# Designing a minibinder for a Pseudomonas DUF3077 protein

The target is a DUF3077 domain-containing protein from an unclassified Pseudomonas.

Target sequence: MKQLPPEIASKNVTHGELFELFSPLEDAIVKLTSAALDLAVVHRNHSDDEQIQALGESAFEELKGVIELLKTYGDTKGRILLNAGAQKNE

Starting binder: NLEKKLKPLIRKIVAYYADGDEELAEILEKKLTKKAKKVLKILEEIEKDDDDDDDDDDDKKEILEAIAEYIPGYAKFLLLEAKLELAEKEDKKN

Computed backbone of the complex, before any changes:
């Protein structure tokens, strides 16, 4: 490891530290996704230009996929949290 | 029982995220209630394995605390799904 001291690189991360690390990333992604969805709807539903409408529709379909991935992420995170309270994972 | 105790928490979270949008609030409340019931069922199955009636108040407190930590963080993803559902209803113009 050229840039990270060995003492730090070998240390374990607690569940609490991991969730605190990802929480602001989750919030940022949610805000980005929400804003993108609003923009996709505007272009999809409120433009007279067929090319702009097609881009809006394409973005809308991609955002459906993003939202499904975020739900999967949330379900997995919840399972990890509940398992940490009850029993060891795997 | 515990579902009734979760209702004030769910209503507070819905009010926060829906921010006065009644249609969005209705959809989010339904999705969040469904998710909370699933989580509650999982936690009750874990408690049944212990089978300890003398600690019911402590066990229920732990369950409520776990849900209160999990559900608000998950609600933001359900908000996105609710917004998607509203956008799909507009798609039915044709």
């Amino acid at each position: 490891m050229k840039q990270l001291p060995p003492e730090i690189a070998s240390k374990n991360v607690t569940h609490g530290e991991l969730f605190e690390l990802f929480s602001p990333l989750e919030d940022a992604i949610v805000k980005l996704t929400s804003a993108a969805l609003d923009l996709a709807v505007v272009h999809r539903n409120h433009s007279d230009d067929e090319q702009i409408q097609a881009l809006g529709e394409s973005a809308f379909e991609e955002l459906k996929g993003v939202i499904e991935l975020l739900k999967t992420y949330g379900d997995t995170k919840g399972r990890i949290l509940l398992n940490a309270g009850a029993q060891k994972n795997e | 029982n515990l579902e009734k105790k979760l209702k004030p928490l769910i209503r507070k979270i819905v009010a926060y995220y829906a921010d006065g949008d009644e249609e969005l609030a209705e959809i989010l409340e339904k999705k969040l209630t469904k998710k909370a019931k699933k989580v509650l069922k999982i936690l009750e199955e874990i408690e049944k394995d212990d089978d300890d009636d003398d600690d019911d108040d402590d066990d229920k407190k732990e369950i409520l605390e776990a849900i209160a930590e999990y559900i608000p963080g998950y609600a933001k993803f359900l908000l996105l799904e609710a917004k998607l559902e509203l956008a799909e209803k507009e798609d039915k113009k044709n």

Every structure and outcome here is a computed view of the interface, not a laboratory measurement.

## Mutant 1

What happens to binding with Tyr74 to Glu, Phe77 to Pro and Glu81 to Gln?

Prediction: It likely drops sharply. The binder has no reliable modelled placement. In the starting design, its Tyr74 hydrogen-bonds to target Asp75, and Phe77 rests against target Glu26, Val30, Leu70, Tyr73 and Gly74. Both rings are gone, and proline may also distort the binder's third helix.

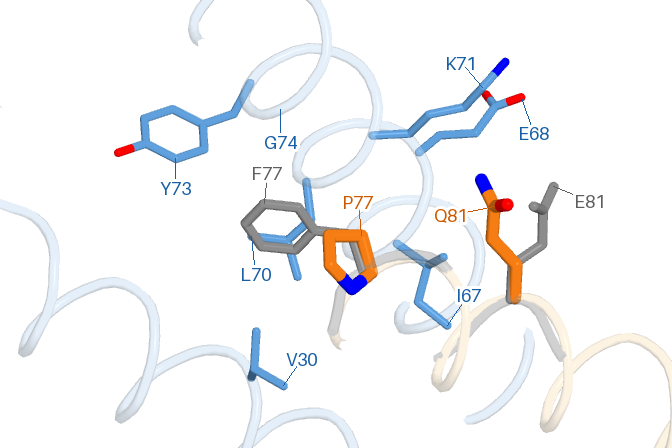
Phe77 to Pro and Glu81 to Gln near target Val30, Leu70 and Lys71, with old side chains gray, new ones orange and target residues blue. The close-ups each come from a single predicted structure, whose polar contacts are dashed; the text goes by what most predictions agree on, which may be fewer bonds.

## Mutant 2

Do Lys83 to Arg and Leu84 to Ile improve, impair or maintain binding?

Prediction: They likely improve it, and this becomes the current lead. Arg83 keeps lysine's hydrogen bond to target Ser34 and salt bridge with Asp38, adding a bond to the Ser34 backbone and packing against Ser34 and Leu37. Ile84, like leucine, meets target Leu37, Phe60, Lys64 and Ile67. Arginine's broad tip may help, though neither substitution is tested alone.

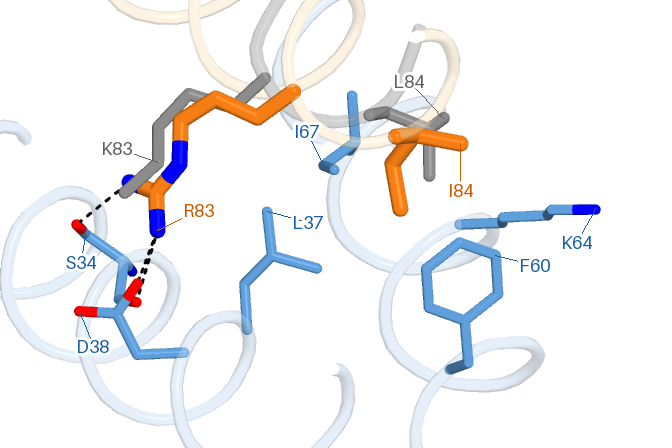
Lys83 to Arg and Leu84 to Ile beside target Ser34, Leu37, Asp38 and Phe60.

## Mutant 3

Say we build in Ile67 to Phe and Leu80 to Val. Gain, loss or no real change?

Prediction: A large loss. Binder Phe67 only grazes target Leu82. Val80 retains target Thr33 and Ile67 but loses Ser34, and binder Arg83 gives up its backbone bond there. Valine may be too short for this spot.

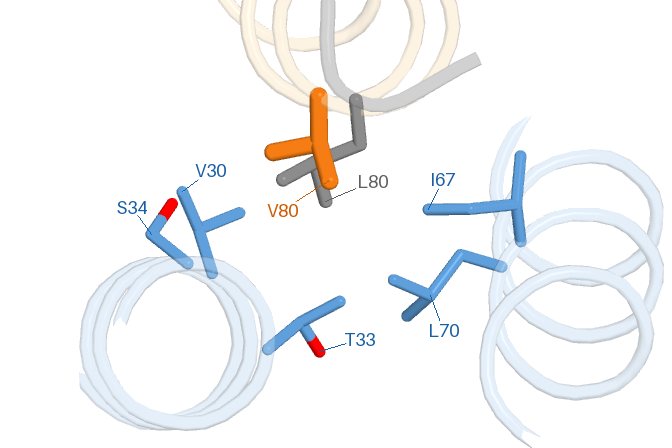
Leu80 to Val near target Thr33, Ser34 and Ile67.

## Mutant 4

With Tyr70 to Leu and Tyr74 to Leu, how would the binder fare against the current lead?

Prediction: Likely far worse. The tyrosines hydrogen-bond to the target's Gly74 backbone and Asp75, respectively, which leucine side chains cannot do. Leu70 picks up target Leu81 and Leu82, but Leu74 touches only Gly74. The added nonpolar contact apparently does not compensate.

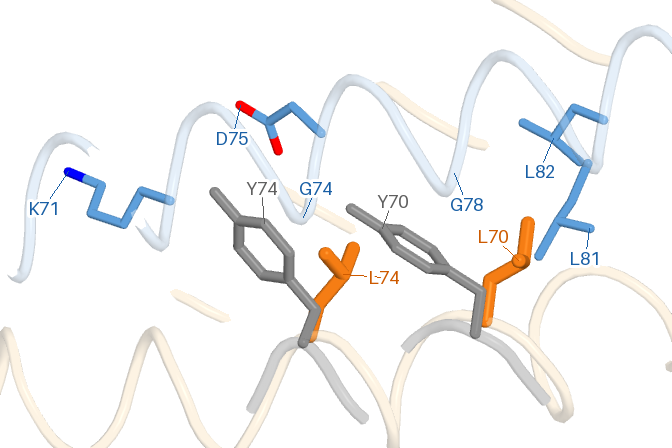
Tyr70 to Leu and Tyr74 to Leu along target Gly74, Asp75, Gly78 and Leu82.

## Mutant 5

How does binding respond to Tyr70 to Ile and Phe77 to Leu?

Prediction: It likely falls steeply. Ile70 trades the bond to target Gly74 for packing against Leu81 and Leu82. Leu77 meets target Leu70 and Lys71 but loses Val30, Tyr73 and Gly74, suggesting that a ring spans this surface better.

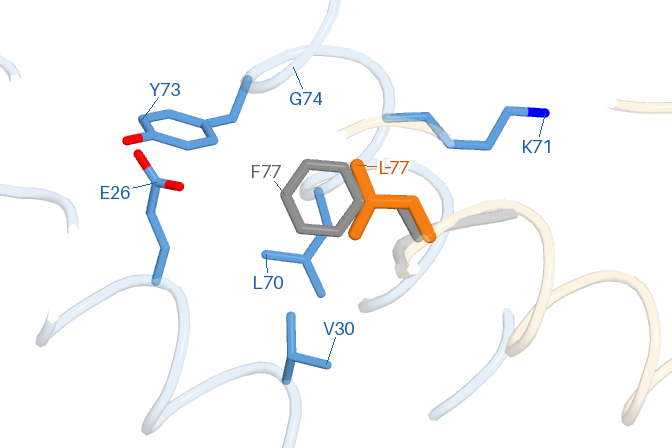
Phe77 to Leu among target Val30, Leu70, Lys71 and Tyr73.

## Mutant 6

Would Tyr74 to Asp and Lys76 to Asn strengthen, weaken or preserve binding?

Prediction: They likely weaken it. Asp74 puts a negative charge beside target Asp75, where tyrosine made a hydrogen bond. Asn76 still touches target Val30 but lacks lysine's salt bridges to Glu26 and Asp27. Both substitutions seem poorly matched to these acidic surroundings.

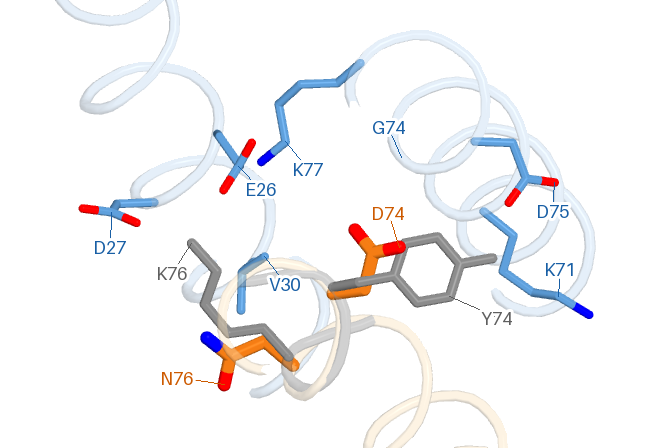
Tyr74 to Asp and Lys76 to Asn near target Glu26, Asp27 and Asp75.

## Mutant 7

Suppose we introduce Ile84 to Thr and Glu88 to Lys. Gain, loss or no real change?

Prediction: No real change, so the current lead stays. Thr84 keeps target Leu37, Phe60 and Lys64 while losing Ile67. Lys88 still lies against target Phe60, but its charge now matches that of Lys64, glutamate's salt-bridge partner. That bridge may be dispensable.

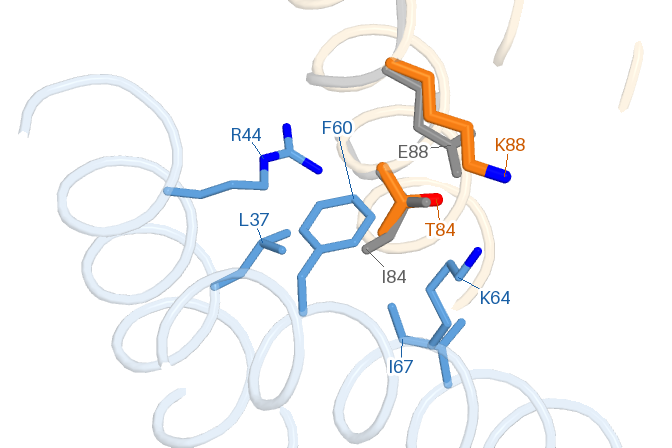
Ile84 to Thr and Glu88 to Lys beside target Leu37, Phe60 and Lys64.

## Mutant 8

How would a binder carrying Tyr74 to Pro and Phe77 to Trp compare with the current lead?

Prediction: Likely much worse. Trp77 packs broadly, against target Glu26, Val30, Leu70, Lys71 and Tyr73. Pro74, however, loses tyrosine's hold on target Lys71, Gly74 and Asp75 and may bend the helix, so tryptophan cannot be judged separately.

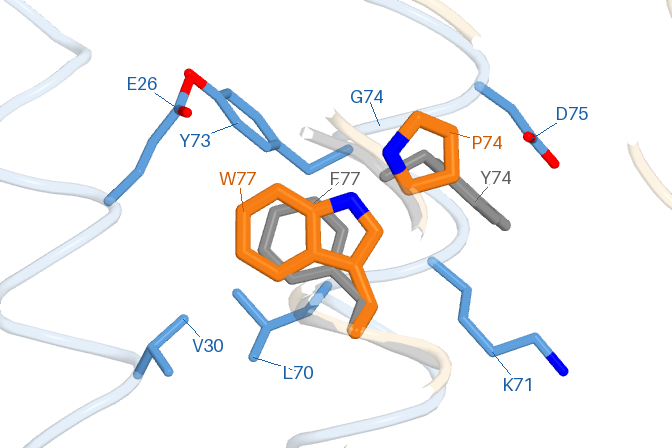
Tyr74 to Pro and Phe77 to Trp near target Val30, Leu70, Tyr73 and Asp75.

## Mutant 9

What happens to binding with Lys35 to Thr and Tyr74 to Ala?

Prediction: It likely goes down. Lys35, on the binder's second helix, forms a salt bridge with target Asp75, which Tyr74 also engages. Neither replacement makes a lasting target contact, and leaving that aspartate without these partners is a plausible cost.

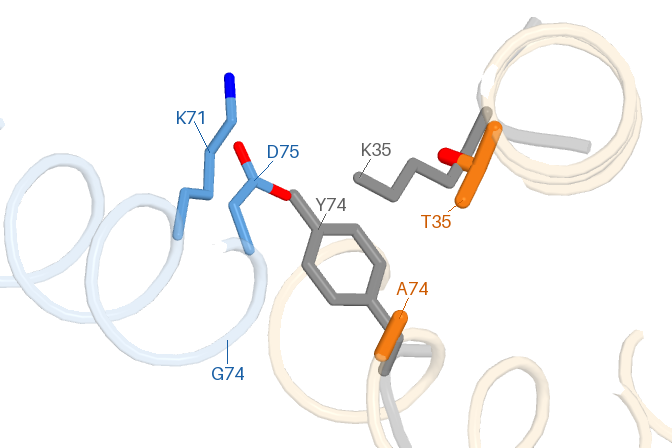
Lys35 to Thr and Tyr74 to Ala near target Lys71, Gly74 and Asp75.

## Mutant 10

Do Ile67 to Val and Arg83 to Gln improve, impair or maintain binding?

Prediction: They likely impair it. Binder position 67 makes no steady target contact before or after. Gln83 keeps a hydrogen bond to target Ser34 but loses the backbone bond, the Leu37 packing and the Asp38 salt bridge, which points to the value of arginine's length and charge.

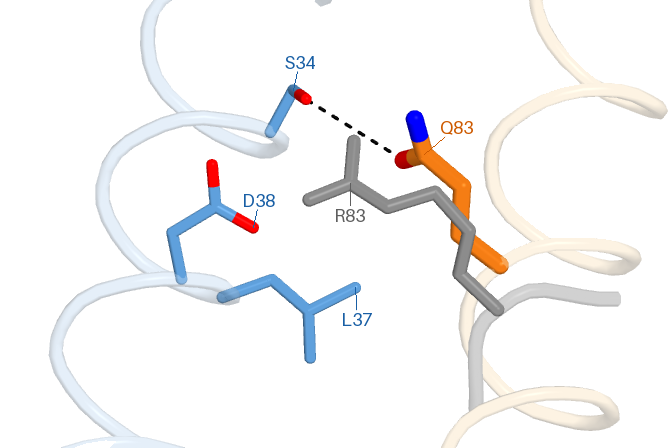
Arg83 to Gln beside target Ser34, Leu37 and Asp38.

## Mutant 11

Say we make Ala66 to Leu and Phe77 to Tyr. Gain, loss or no real change?

Prediction: A gain, and this mutant becomes the current lead. Leu66 reaches target Gly85, where alanine had no steady contact. Tyr77 keeps a ring against target Val30, Leu70 and Gly74, exchanging Tyr73 for Lys71. Either substitution could be responsible.

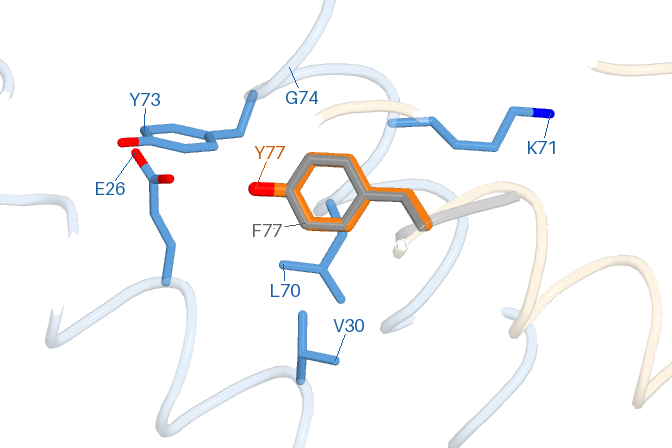
Phe77 to Tyr among target Val30, Leu70, Lys71 and Gly74.

## Mutant 12

With Ile46 to Leu, Tyr74 to Asp and Glu81 to Asp, how would the binder fare?

Prediction: Likely worse than the current lead. Leu46 settles against target Ala86, which isoleucine only brushed, and Asp81 preserves the salt bridge to target Lys71. Asp74 loses the bond to target Asp75, and binder Tyr70 lets go of target Gly74. Removing Tyr74 is a plausible cause.

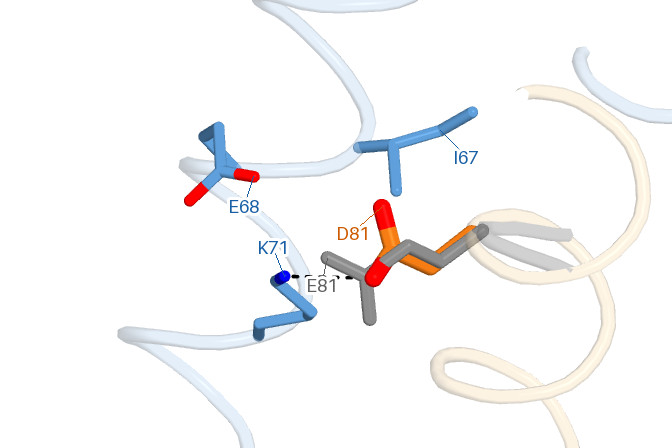
Glu81 to Asp near target Ile67, Glu68 and Lys71.

## Mutant 13

How does binding respond to Tyr77 to His and Ile84 to Leu?

Prediction: It likely falls sharply. No dependable bound arrangement emerges, so new contacts cannot be read. Leu84 was accommodated in the starting design, which casts suspicion on histidine, a smaller, more polar ring facing target Val30 and Leu70.

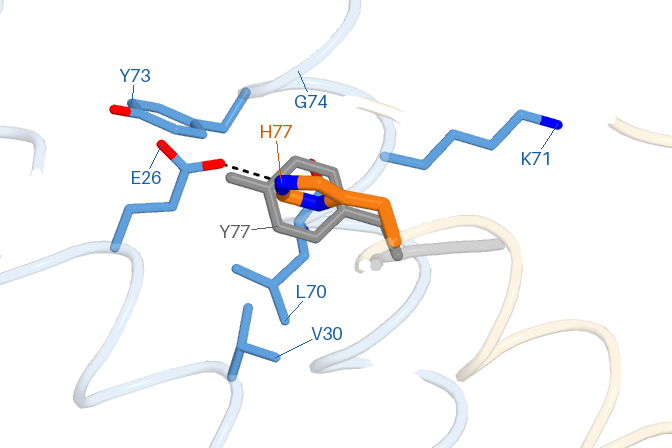
Tyr77 to His near target Val30, Leu70 and Lys71.

## Mutant 14

Would Leu43 to Ala, Ile84 to Val and Ala87 to Val strengthen, weaken or preserve binding?

Prediction: They likely strengthen it, and all carry forward in the current lead. Ala43 still touches target Leu82, now joined by binder Ile42 and Ile46, perhaps because the smaller side chain lets the second helix settle. Val84 loses target Ile67, while Val87 keeps Val41 and Phe60 but drops a backbone bond to Asn45. These contacts do not single out a cause.

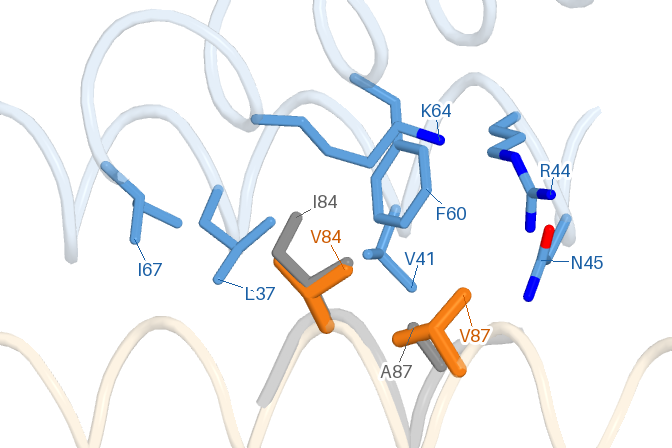
Ile84 to Val and Ala87 to Val beside target Leu37, Val41 and Phe60.

## Mutant 15

Suppose we introduce Lys35 to Arg, Leu80 to Ile and Arg83 to Lys. Gain, loss or no real change?

Prediction: A loss. Arg35 maintains the salt bridge with target Asp75, and Ile80 exchanges target Ser34 for Val30. Lys83 only skims target Ser34 and Leu37, without arginine's hydrogen bonds or Asp38 bridge. Positive charge alone may not suffice there.

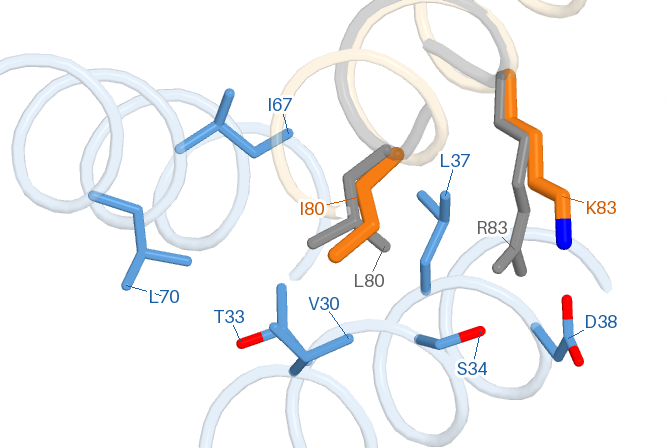
Leu80 to Ile and Arg83 to Lys near target Val30, Ser34, Leu37 and Asp38.

## Mutant 16

How would Ile42 to Lys, Glu81 to Met and Arg83 to Tyr compare with the current lead?

Prediction: Likely far worse. Lys42 loses isoleucine's packing against target Arg79 and hardly reaches Leu82. Met81 touches target Ile67 and Lys71 but cannot form a salt bridge. Tyr83 hydrogen-bonds to target Asp38, giving up the charge pairing and Ser34. The costs may add up.

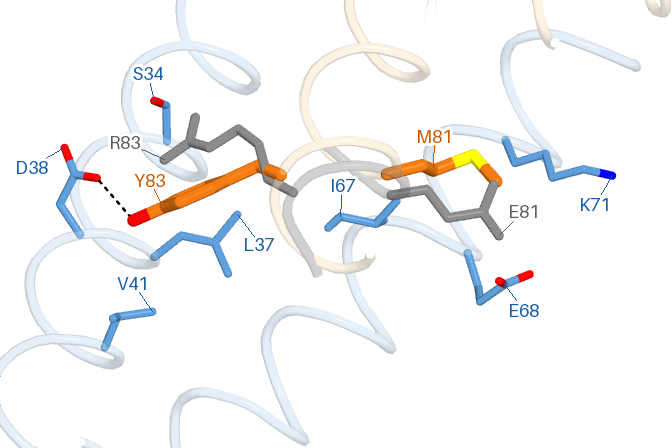
Glu81 to Met and Arg83 to Tyr near target Leu37, Asp38, Ile67 and Lys71.

## Mutant 17

What happens to binding with Lys76 to Glu, Tyr77 to Glu and Glu88 to Gln?

Prediction: It likely drops steeply. Glu76 turns the salt bridge with target Asp27 into a like-charge encounter. Glu77 keeps only target Leu70, and Gln88 makes just faint contact with target Phe60 and Lys64. Repulsion and lost ring packing probably both contribute.

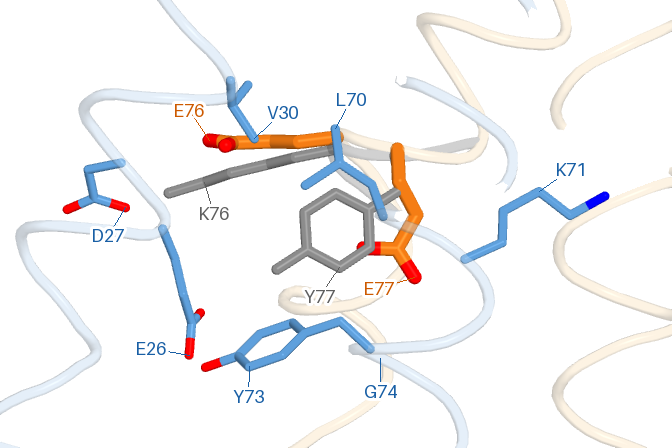
Lys76 to Glu and Tyr77 to Glu near target Asp27, Val30 and Leu70.

## What does this target want from a binder?

Mutant 14 is the best design overall, predicted to bind far better than the start and with a confidently modelled interface. It carries Leu43 to Ala, Ala66 to Leu, Phe77 to Tyr, Lys83 to Arg, Leu84 to Val and Ala87 to Val.

Final binder: NLEKKLKPLIRKIVAYYADGDEELAEILEKKLTKKAKKVLKIAEEIEKDDDDDDDDDDDKKEILELIAEYIPGYAKYLLLEARVELVEKEDKKN

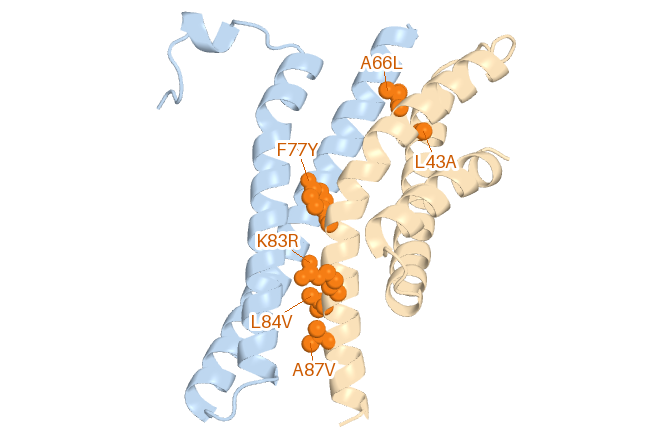
The final complex, with the target pale blue, the binder pale orange and side chains that differ from the start as orange spheres.

The binder's third helix carries most of the interface. The predictions favor Tyr70 and Tyr74, whose rings pack while their hydroxyls can bond to the target's Gly74 backbone and Asp75. They also favor tyrosine or phenylalanine at binder position 77, over target Val30 and Leu70, and Leu80 against target Thr33, Ser34 and Ile67.

Among charges, they favor binder Arg83 at target Ser34 and Asp38, Lys76 facing target Asp27, and Lys35 facing target Asp75. Binder Glu81 pairs with target Lys71, while Glu88 appears more negotiable. Compact nonpolar residues suit binder positions 84 and 87 near target Phe60, and binder Ile42, Ala43 and Ile46 cover target Leu82.

Since substitutions always come in groups, individual effects remain inferences. Still, the predictions argue against proline in the third helix, acids at binder positions 74, 76 or 77, histidine or leucine at 77, and replacing Tyr70, Tyr74, Leu80 or Arg83.